Target: bacterial microcompartment domain-containing protein from Bacillota.

Target sequence: MTYGAFGLVEVLGEANAVLVLDRMLKTAEVFYETQDTKCGGHALIFVSGSVSAVTAAVESVKLAPPCKVFQTAVISNPSQEMVQIVEGFKARNKSKRAYEKGQQPYGKLSFFDFMLLW

Starting nanobody, numbered sequentially along the chain: QVQLVESGGGSVQPGESLRLSCQASGRIPRFYQMAWYRQAPGKQRELVARIASSGTTNYGDSAWGRFTISRDNTRNTVYLQMTSLNVEDTAVYYCNGISITLSVDGGIFNYWGRGTQVTVSS

Modelled complex:
Amino acid sequence: MTYGAFGLVEVLGEANAVLVLDRMLKTAEVFYETQDTKCGGHALIFVSGSVSAVTAAVESVKLAPPCKVFQTAVISNPSQEMVQIVEGFKARNKSKRAYEKGQQPYGKLSFFDFMLLW
Amino acid sequence: QVQLVESGGGSVQPGESLRLSCQASGRIPRFYQMAWYRQAPGKQRELVARIASSGTTNYGDSAWGRFTISRDNTRNTVYLQMTSLNVEDTAVYYCNGISITLSVDGGIFNYWGRGTQVTVSS
């Protein structure tokens, strides 16, 4: 899959991740891709879209932040290696978060490798 | 308890069409984003199509001009209209939904269906 850009926003805690994601989805035509959780409860939210849409979304949370925003980034025309890294996060993160955040009970091995573990 | 339930899969001949549906069962959260993925034997799962609540769509390379995603926001239902099917489209098709909850137990929730088999053979 070809991406125009990735947008990254770092916040503390899942409630703040929701606030930032909601703002970005309302500001521009972007899609949620995944999030990564750092030590200490920081969440790094990944969105995708055109360069202009992602830039608008990220700028909206920088200029009028709904909560404390730590780091942000816009990665224009990401390399194939970067795309594969993000897709890898999605596979590992979905399996772990899905079980914790309301994933329907498929059992411990119910989803395929791409959706399980991590 | 909420489950995404796919339907409309089956066996068809090359060149034929199928329409997949995905509907939440139980108490239905609002989905900000819904999608179809597929996984063929021996291949990694891939995005086929996704649609935001705004109606904005995004298609994977495999759907190239042949598939159309649509949604009914009032029913939390997503559809995949597949046309000009070929044997390479044989796969298990999975429904996906992203929900956002703003309460004290809020978060970003990722829901998956169990999949529906689509088989294209002559």
């Amino acid at each position: 899959m070809t991406y125009g850009a990735f947008g990254l926003v770092e916040v503390l805690g899942e409630a703040n991740a929701v606030l930032v994601l909601d703002r970005m989805l309302k500001t521009a035509e972007v899609f949620y891709e995944t999030q990564d959780t750092k030590c200490g409860g920081h969440a790094l939210i990944f969105v995708s879209g055109s360069v202009s849409a992602v830039t608008a979304a990220v700028e909206s949370v920088k200029l009028a932040p709904p909560c404390k925003v730590f780091q942000t980034a816009v990665i224009s025309n990401p390399s194939q290696e970067m795309v594969q890294i993000v897709e890898g996060f999605k596979a590992r993160n979905k399996s772990k978060r899905a079980y914790e955040k309301g994933q329907q009970p498929y059992g411990k091995l119910s989803f395929f490798d791409f959706m399980l573990l991590w | 308890q909420v489950q995404l339930v796919e339907s409309g899969g089956g066996s068809v001949q090359p060149g034929e069409s199928l329409r997949l549906s995905c509907q939440a069962s139980g108490r239905i959260p609002r989905f900000y984003q819904m999608a179809w993925y597929r996984q063929a034997p021996g291949k990694q799962r891939e995005l086929v199509a996704r649609i935001a609540s705004s109606g904005t769509t995004n298609y994977g390379d495999s759907a190239w001009g042949r598939f159309t995603i649509s949604r009914d926001n009032t029913r939390n239902t997503v559809y995949l209209q597949m046309t000009s099917l070929n044997v390479e489209d044989t796969a298990v098709y999975y429904c996906n939904g992203i929900s956002i909850t703003l309460s004290v137990d809020g978060g970003i929730f990722n829901y998956w269906g169990r999949g529906t088999q689509v088989t294209v053979s002559s």

All structures and binding effects described here are computed predictions, not experimental measurements.

## Variant 1: Y111L

According to the structural model, Y111L leaves binding essentially unaffected. The binder's Y111, in CDR3, has no stable contact with the target. Leucine only grazes target Y99 and Q103 as the pose shifts, so the aromatic ring seems to matter little here. The starting design remains the running best.

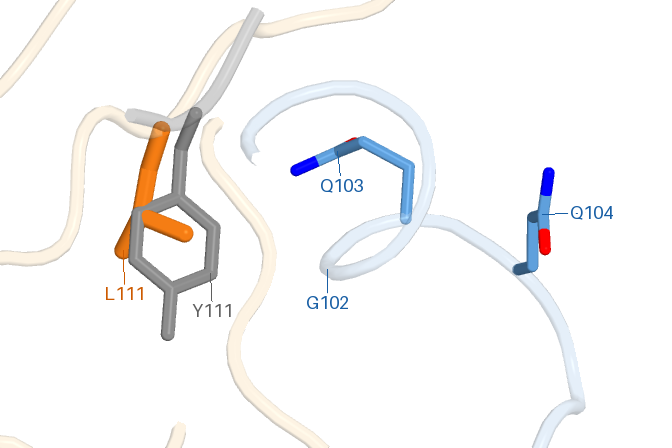
Y111L near target G102, Q103 and Q104, with the old side chain gray, the new one orange and target residues blue. Each close-up shows one of several predicted models, with close polar atoms joined by dashes; a bond that most other predictions lack is treated as absent in the text.

## Variant 2: I100L

Our model suggests that I100L enhances recognition of the target. In CDR3, isoleucine packs against V18 and L21 on a target helix. Leucine keeps both and adds D22, while the pose shifts and binder L102 picks up target A15. Leucine is similarly hydrophobic but branches farther from the backbone, which may fit this helix face better. I100L is carried forward.

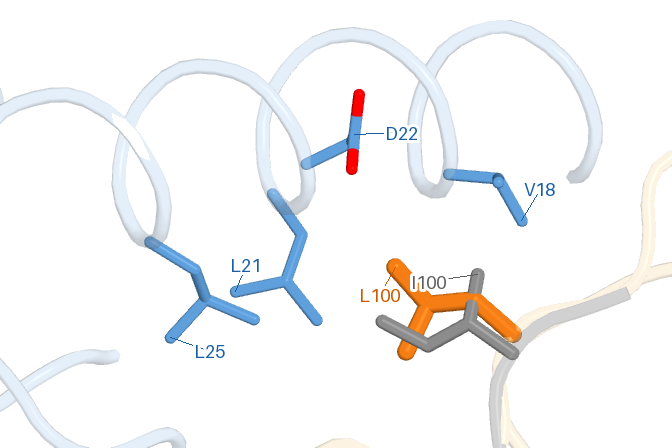
I100L with target V18, L21, D22 and L25.

## Variant 3: R50H, L100V, G107D

Next to the running best, the R50H, L100V, G107D variant is predicted to bind far worse. No reliable pose emerges, so its contacts are unknown. In the running best, R50 in CDR2 lies against target F31, forms a salt bridge with E33 and hydrogen-bonds to S48. Histidine is shorter and mostly neutral. In CDR3, valine has less reach than L100, and D107 puts an acid near target E14. Any of these could contribute.

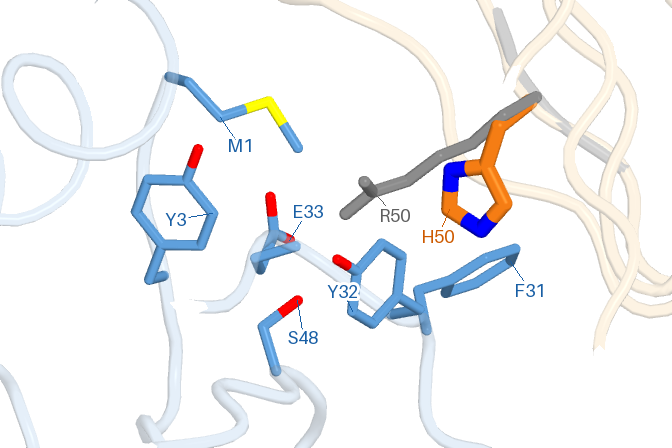
R50H laid onto the earlier design's pose, with target F31, E33 and S48.

## Variant 4: Q33V, T56R, T101M

According to the structural model, Q33V, T56R and T101M together sharply decrease binding. Again there is no dependable pose. The binder's Q33, in CDR1, normally packs against target F31 and Y32 and hydrogen-bonds to the latter's backbone, which a valine side chain cannot do. Binder T56 in CDR2 rests on target E29 and F31, while T101 in CDR3 only brushes V18. Losing the hydrogen bond is a plausible cause, but the edits cannot be separated.

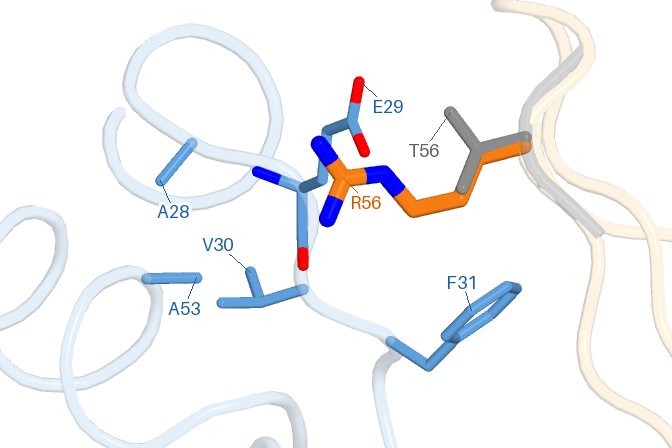
T56R laid onto the earlier design's pose, with target E29, V30 and F31.

## Variant 5: R50L, N58Y

Our model suggests that R50L with N58Y severely hinders recognition. The complex cannot be placed with confidence. Both CDR2 residues originally pack against target F31. Leucine and tyrosine could suit an aromatic neighbor in principle, but leucine cannot replace arginine's polar bonds to target E33 and S48, and tyrosine needs more room than asparagine.

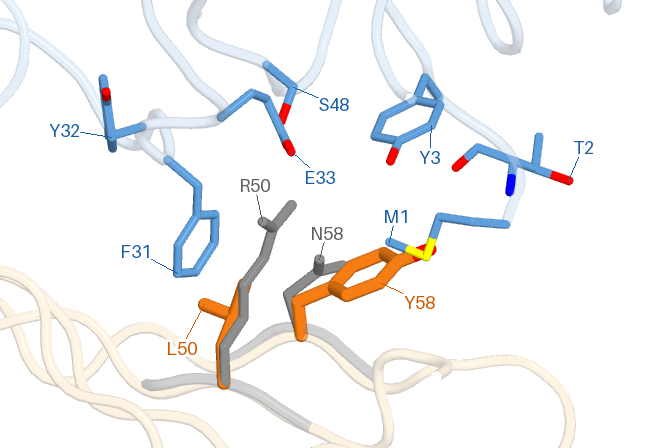
R50L and N58Y laid onto the earlier design's pose, with target M1, F31, E33 and S48.

## Variant 6: N110D

Next to the running best, the N110D variant is expected to bind about equally well. N110 in CDR3 has no lasting target contact. In the shifted pose, aspartate only skims target R97 and A98, apparently too loosely to benefit from the arginine's opposite charge. The edit is not kept.

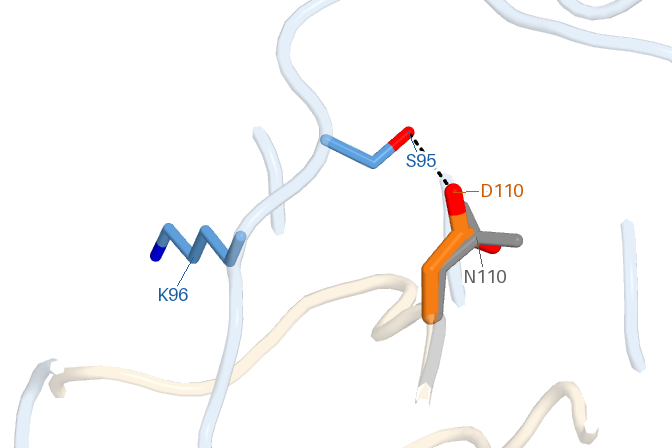
N110D with target S95 and K96, the old binder laid onto the new pose.

## Variant 7: T56R, N58S, L102G

According to the structural model, T56R, N58S and L102G together decrease binding. The pose shifts. Binder R56 keeps target E29 and gains a hydrogen bond to the V30 backbone, but loses threonine's packing on F31. Binder S58 still meets F31. In CDR3, glycine gives up all of L102's contacts with target A15, V18 and L19. That lost hydrophobic cover is a likely cost, though it is not tested alone.

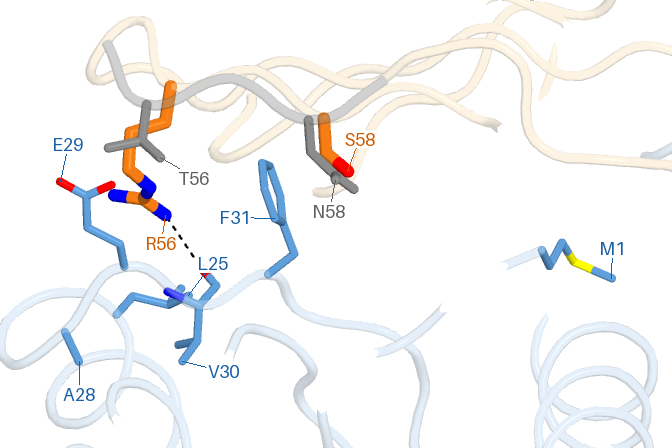
T56R and N58S with target E29, V30 and F31.

## Variant 8: G107W

Our model suggests that G107W strongly hinders recognition. Glycine at this CDR3 position sits lightly beside target E14 and V18. Tryptophan packs against both, but the pose shifts and neighboring binder I108 loses target A17 and L21. The large ring appears to gain its contacts at the expense of a more useful fit next door.

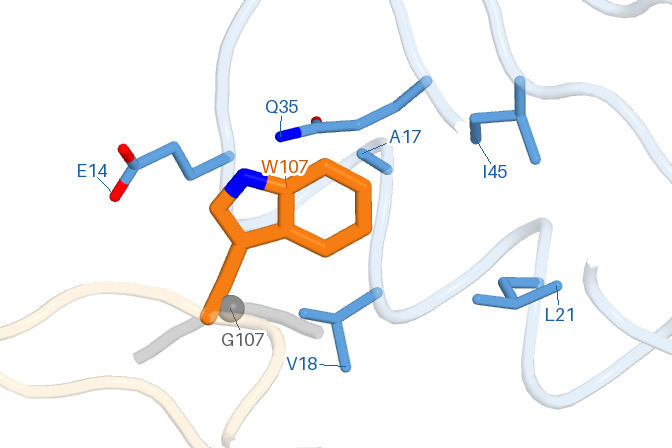
G107W with target E14, A17, V18 and L21.

## Variant 9: R50N

Next to the running best, the R50N variant is predicted to bind far worse. This single edit is enough to leave no credible pose. Asparagine can form hydrogen bonds, but it lacks the charge for target E33 and probably the length to lie along F31 and reach S48. The loss of arginine could therefore also account for variants 3 and 5.

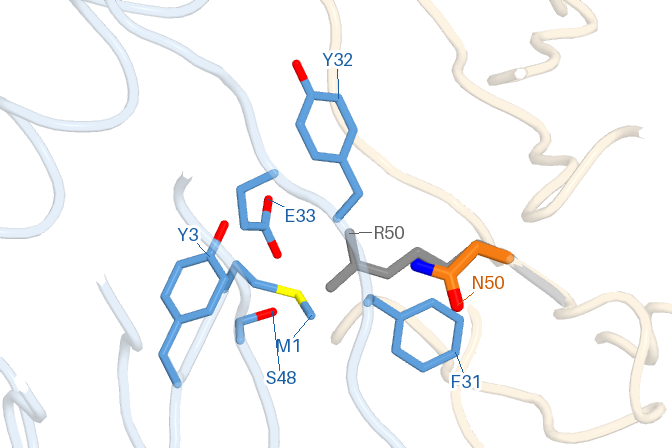
R50N laid onto the earlier design's pose, with target F31, E33 and S48.

## Variant 10: T56R, T57A, G107S

According to the structural model, T56R, T57A and G107S together decrease binding. Binder R56 again keeps target E29 and loses F31, while position 57 in CDR2 stays marginal to F31. Binder S107 gains a hydrogen bond to target E14, but in the shifted pose binder L102 loses A15 and I108 loses A17. The new bond seems not to repay the lost packing, although no one edit can be blamed.

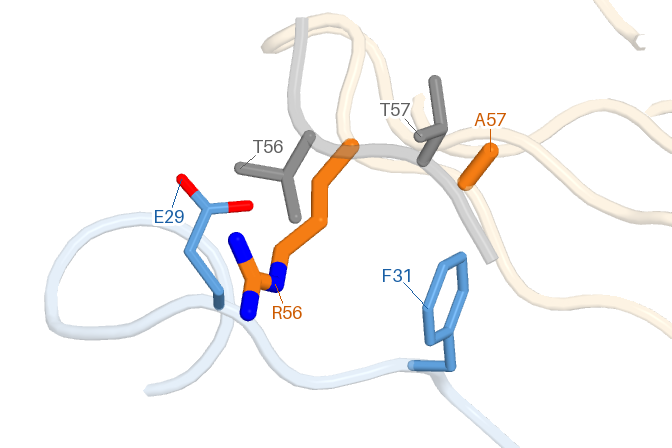
T56R and T57A with target E29 and F31.

## Variant 11: Y59I, I108T

Our model suggests that Y59I with I108T hinders recognition. The pose shifts, and position 59 in CDR2 loses only a faint touch on target M1. The binder's I108 originally bridges target A17 and L21 on the helix and Y32 on a strand. Threonine keeps Y32 and hydrogen-bonds to target Q35, but releases both helix residues. A smaller, polar side chain probably suits this nonpolar patch less well.

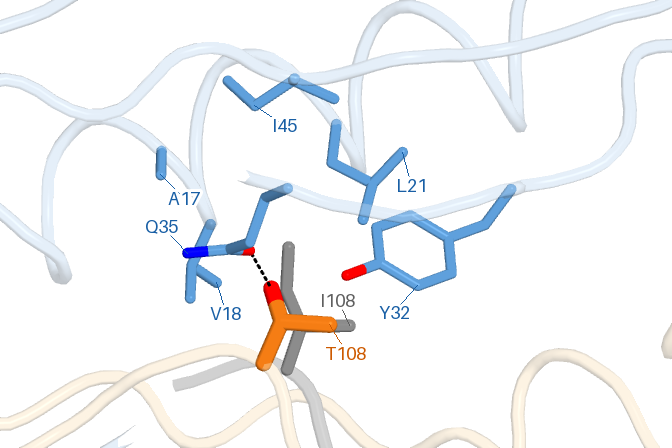
I108T with target A17, L21, Y32 and Q35.

## Variant 12: R50Q, N58P

Next to the running best, the R50Q, N58P variant is expected to bind far worse. It yields no trustworthy pose. Glutamine is longer than asparagine but still cannot form R50's salt bridge with target E33. Proline may also distort the binder backbone where N58 meets target F31. The result matches every other replacement of R50.

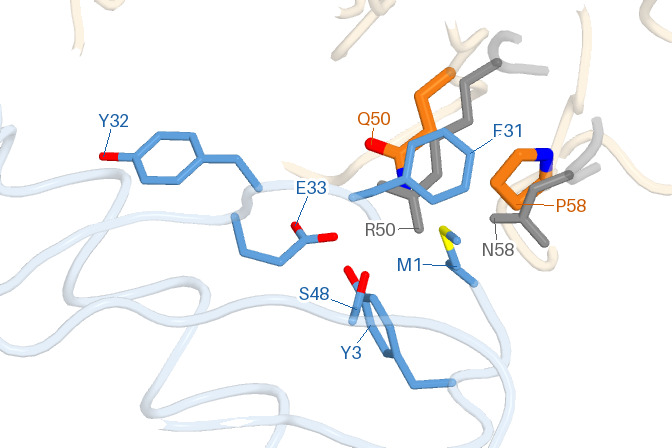
R50Q and N58P with target M1, F31, E33 and S48.

## Variant 13: T56V

According to the structural model, T56V leaves binding about the same. Valine has nearly threonine's shape and retains the packing on target E29 and F31 despite a shift in pose. The hydroxyl thus appears dispensable in this design. The running best keeps T56.

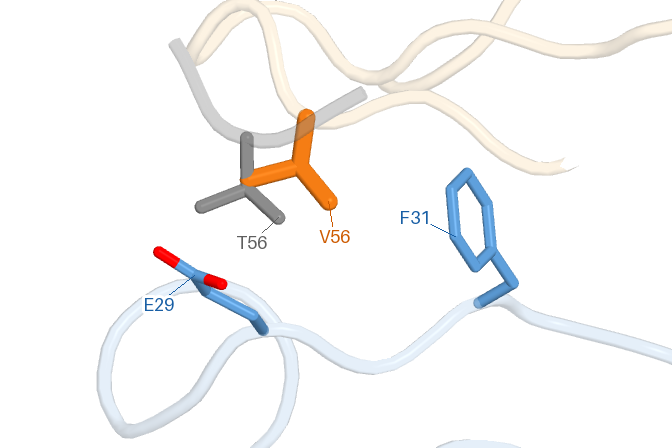
T56V with target E29 and F31.

## Variant 14: A52L, F109L, N110D

Our model suggests that A52L, F109L and N110D together enhance recognition. In CDR2, A52 hardly reaches target F31, whereas leucine packs against E29, V30 and F31. In CDR3, L109 gives up phenylalanine's contact with target R97, and D110 forms a salt bridge to that arginine. The shifted pose adds hydrogen bonds from binder S54 to target E29 and from binder D61 to the target M1 backbone.

Filling the space at position 52 is a plausible source of the gain. N110D made little difference alone, but it may act differently in this combination. All three edits are carried forward.

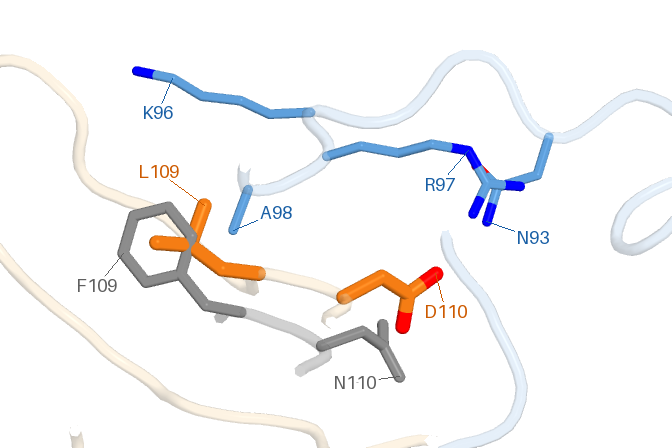
N110D and F109L with target N93, K96, R97 and A98.

## Variant 15: S53R, G106P

Next to the running best, the S53R, G106P variant is predicted to bind better. Position 53 in CDR2 has no stable target contact before or after. In CDR3, proline packs against target E14 and A15, where glycine made no steady contact, and it may also stiffen the loop. The contacts point to proline, though the edits are not separated. The pose shifts and binder D110 loses its salt bridge to target R97, suggesting that this bond is not essential. Both edits are carried forward.

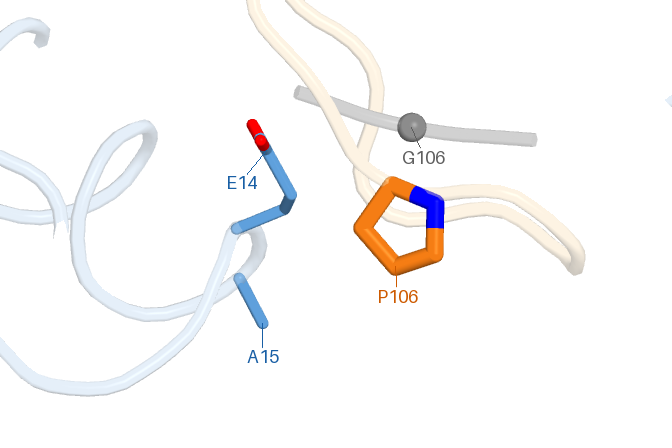
G106P with target E14 and A15, the old binder laid onto the new pose.

## Variant 16: G107R

According to the structural model, G107R decreases binding. Arginine, like glycine, only brushes target E14 and V18, and it forms no salt bridge. As the pose shifts, binder P106 trades target E14 for V18, and binder L102 loses A15 and V18. As with tryptophan and serine, a side chain here seems to unsettle the neighboring CDR3 packing. G107 stays.

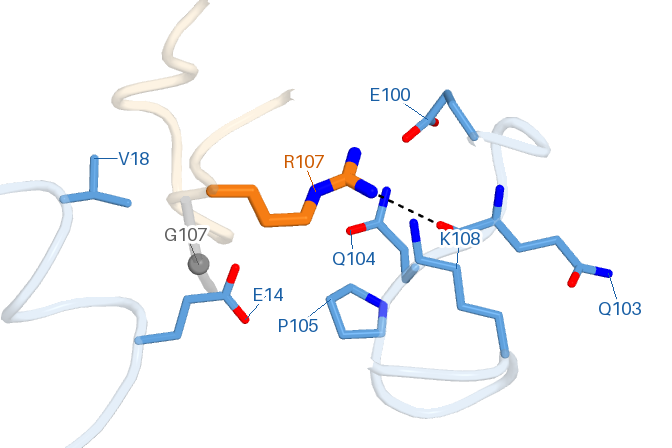
G107R with target E14, V18, E100 and Q103.

## The final design

The overall best is variant 15, which carries A52L, S53R, I100L, G106P, F109L and N110D. It has a confidently modelled interface and is predicted to bind far better than the starting design.

Final sequence: QVQLVESGGGSVQPGESLRLSCQASGRIPRFYQMAWYRQAPGKQRELVARILRSGTTNYGDSAWGRFTISRDNTRNTVYLQMTSLNVEDTAVYYCNGISLTLSVDPGILDYWGRGTQVTVSS

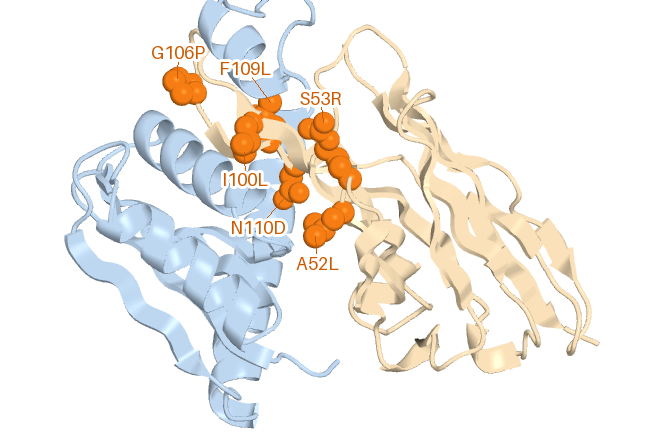
The final complex, with the target pale blue, the binder pale orange and side chains that differ from the start as orange spheres.

## What the predictions favor

On the target's strands, the predictions favor arginine at binder position 50, whose length and charge serve F31, E33 and S48 together. Binder Q33 adds a hydrogen bond to the target Y32 backbone. Leucine at binder position 52, introduced alongside other edits, covers target E29 to F31, and either threonine or valine fits position 56.

On the target helix from E14 to L25, they favor nonpolar CDR3 side chains: leucine at 100 and 102, proline at 106 and isoleucine at 108, with glycine left at 107. Of these side chains, only L100 is supported by a single edit. Binder Y32, never varied, packs on target L25 and hydrogen-bonds to D22. In the final model, CDR3 also reaches the target's C-terminal region, including a salt bridge from binder D105 to target K101, but no variant isolates the value of those contacts.

The predictions argue against replacing R50, enlarging G107, or trading hydrophobic packing for an isolated hydrogen bond. Arginine at binder position 56 appears only in poorer variants, though always with other edits. A new contact seems most useful when the surrounding packing survives.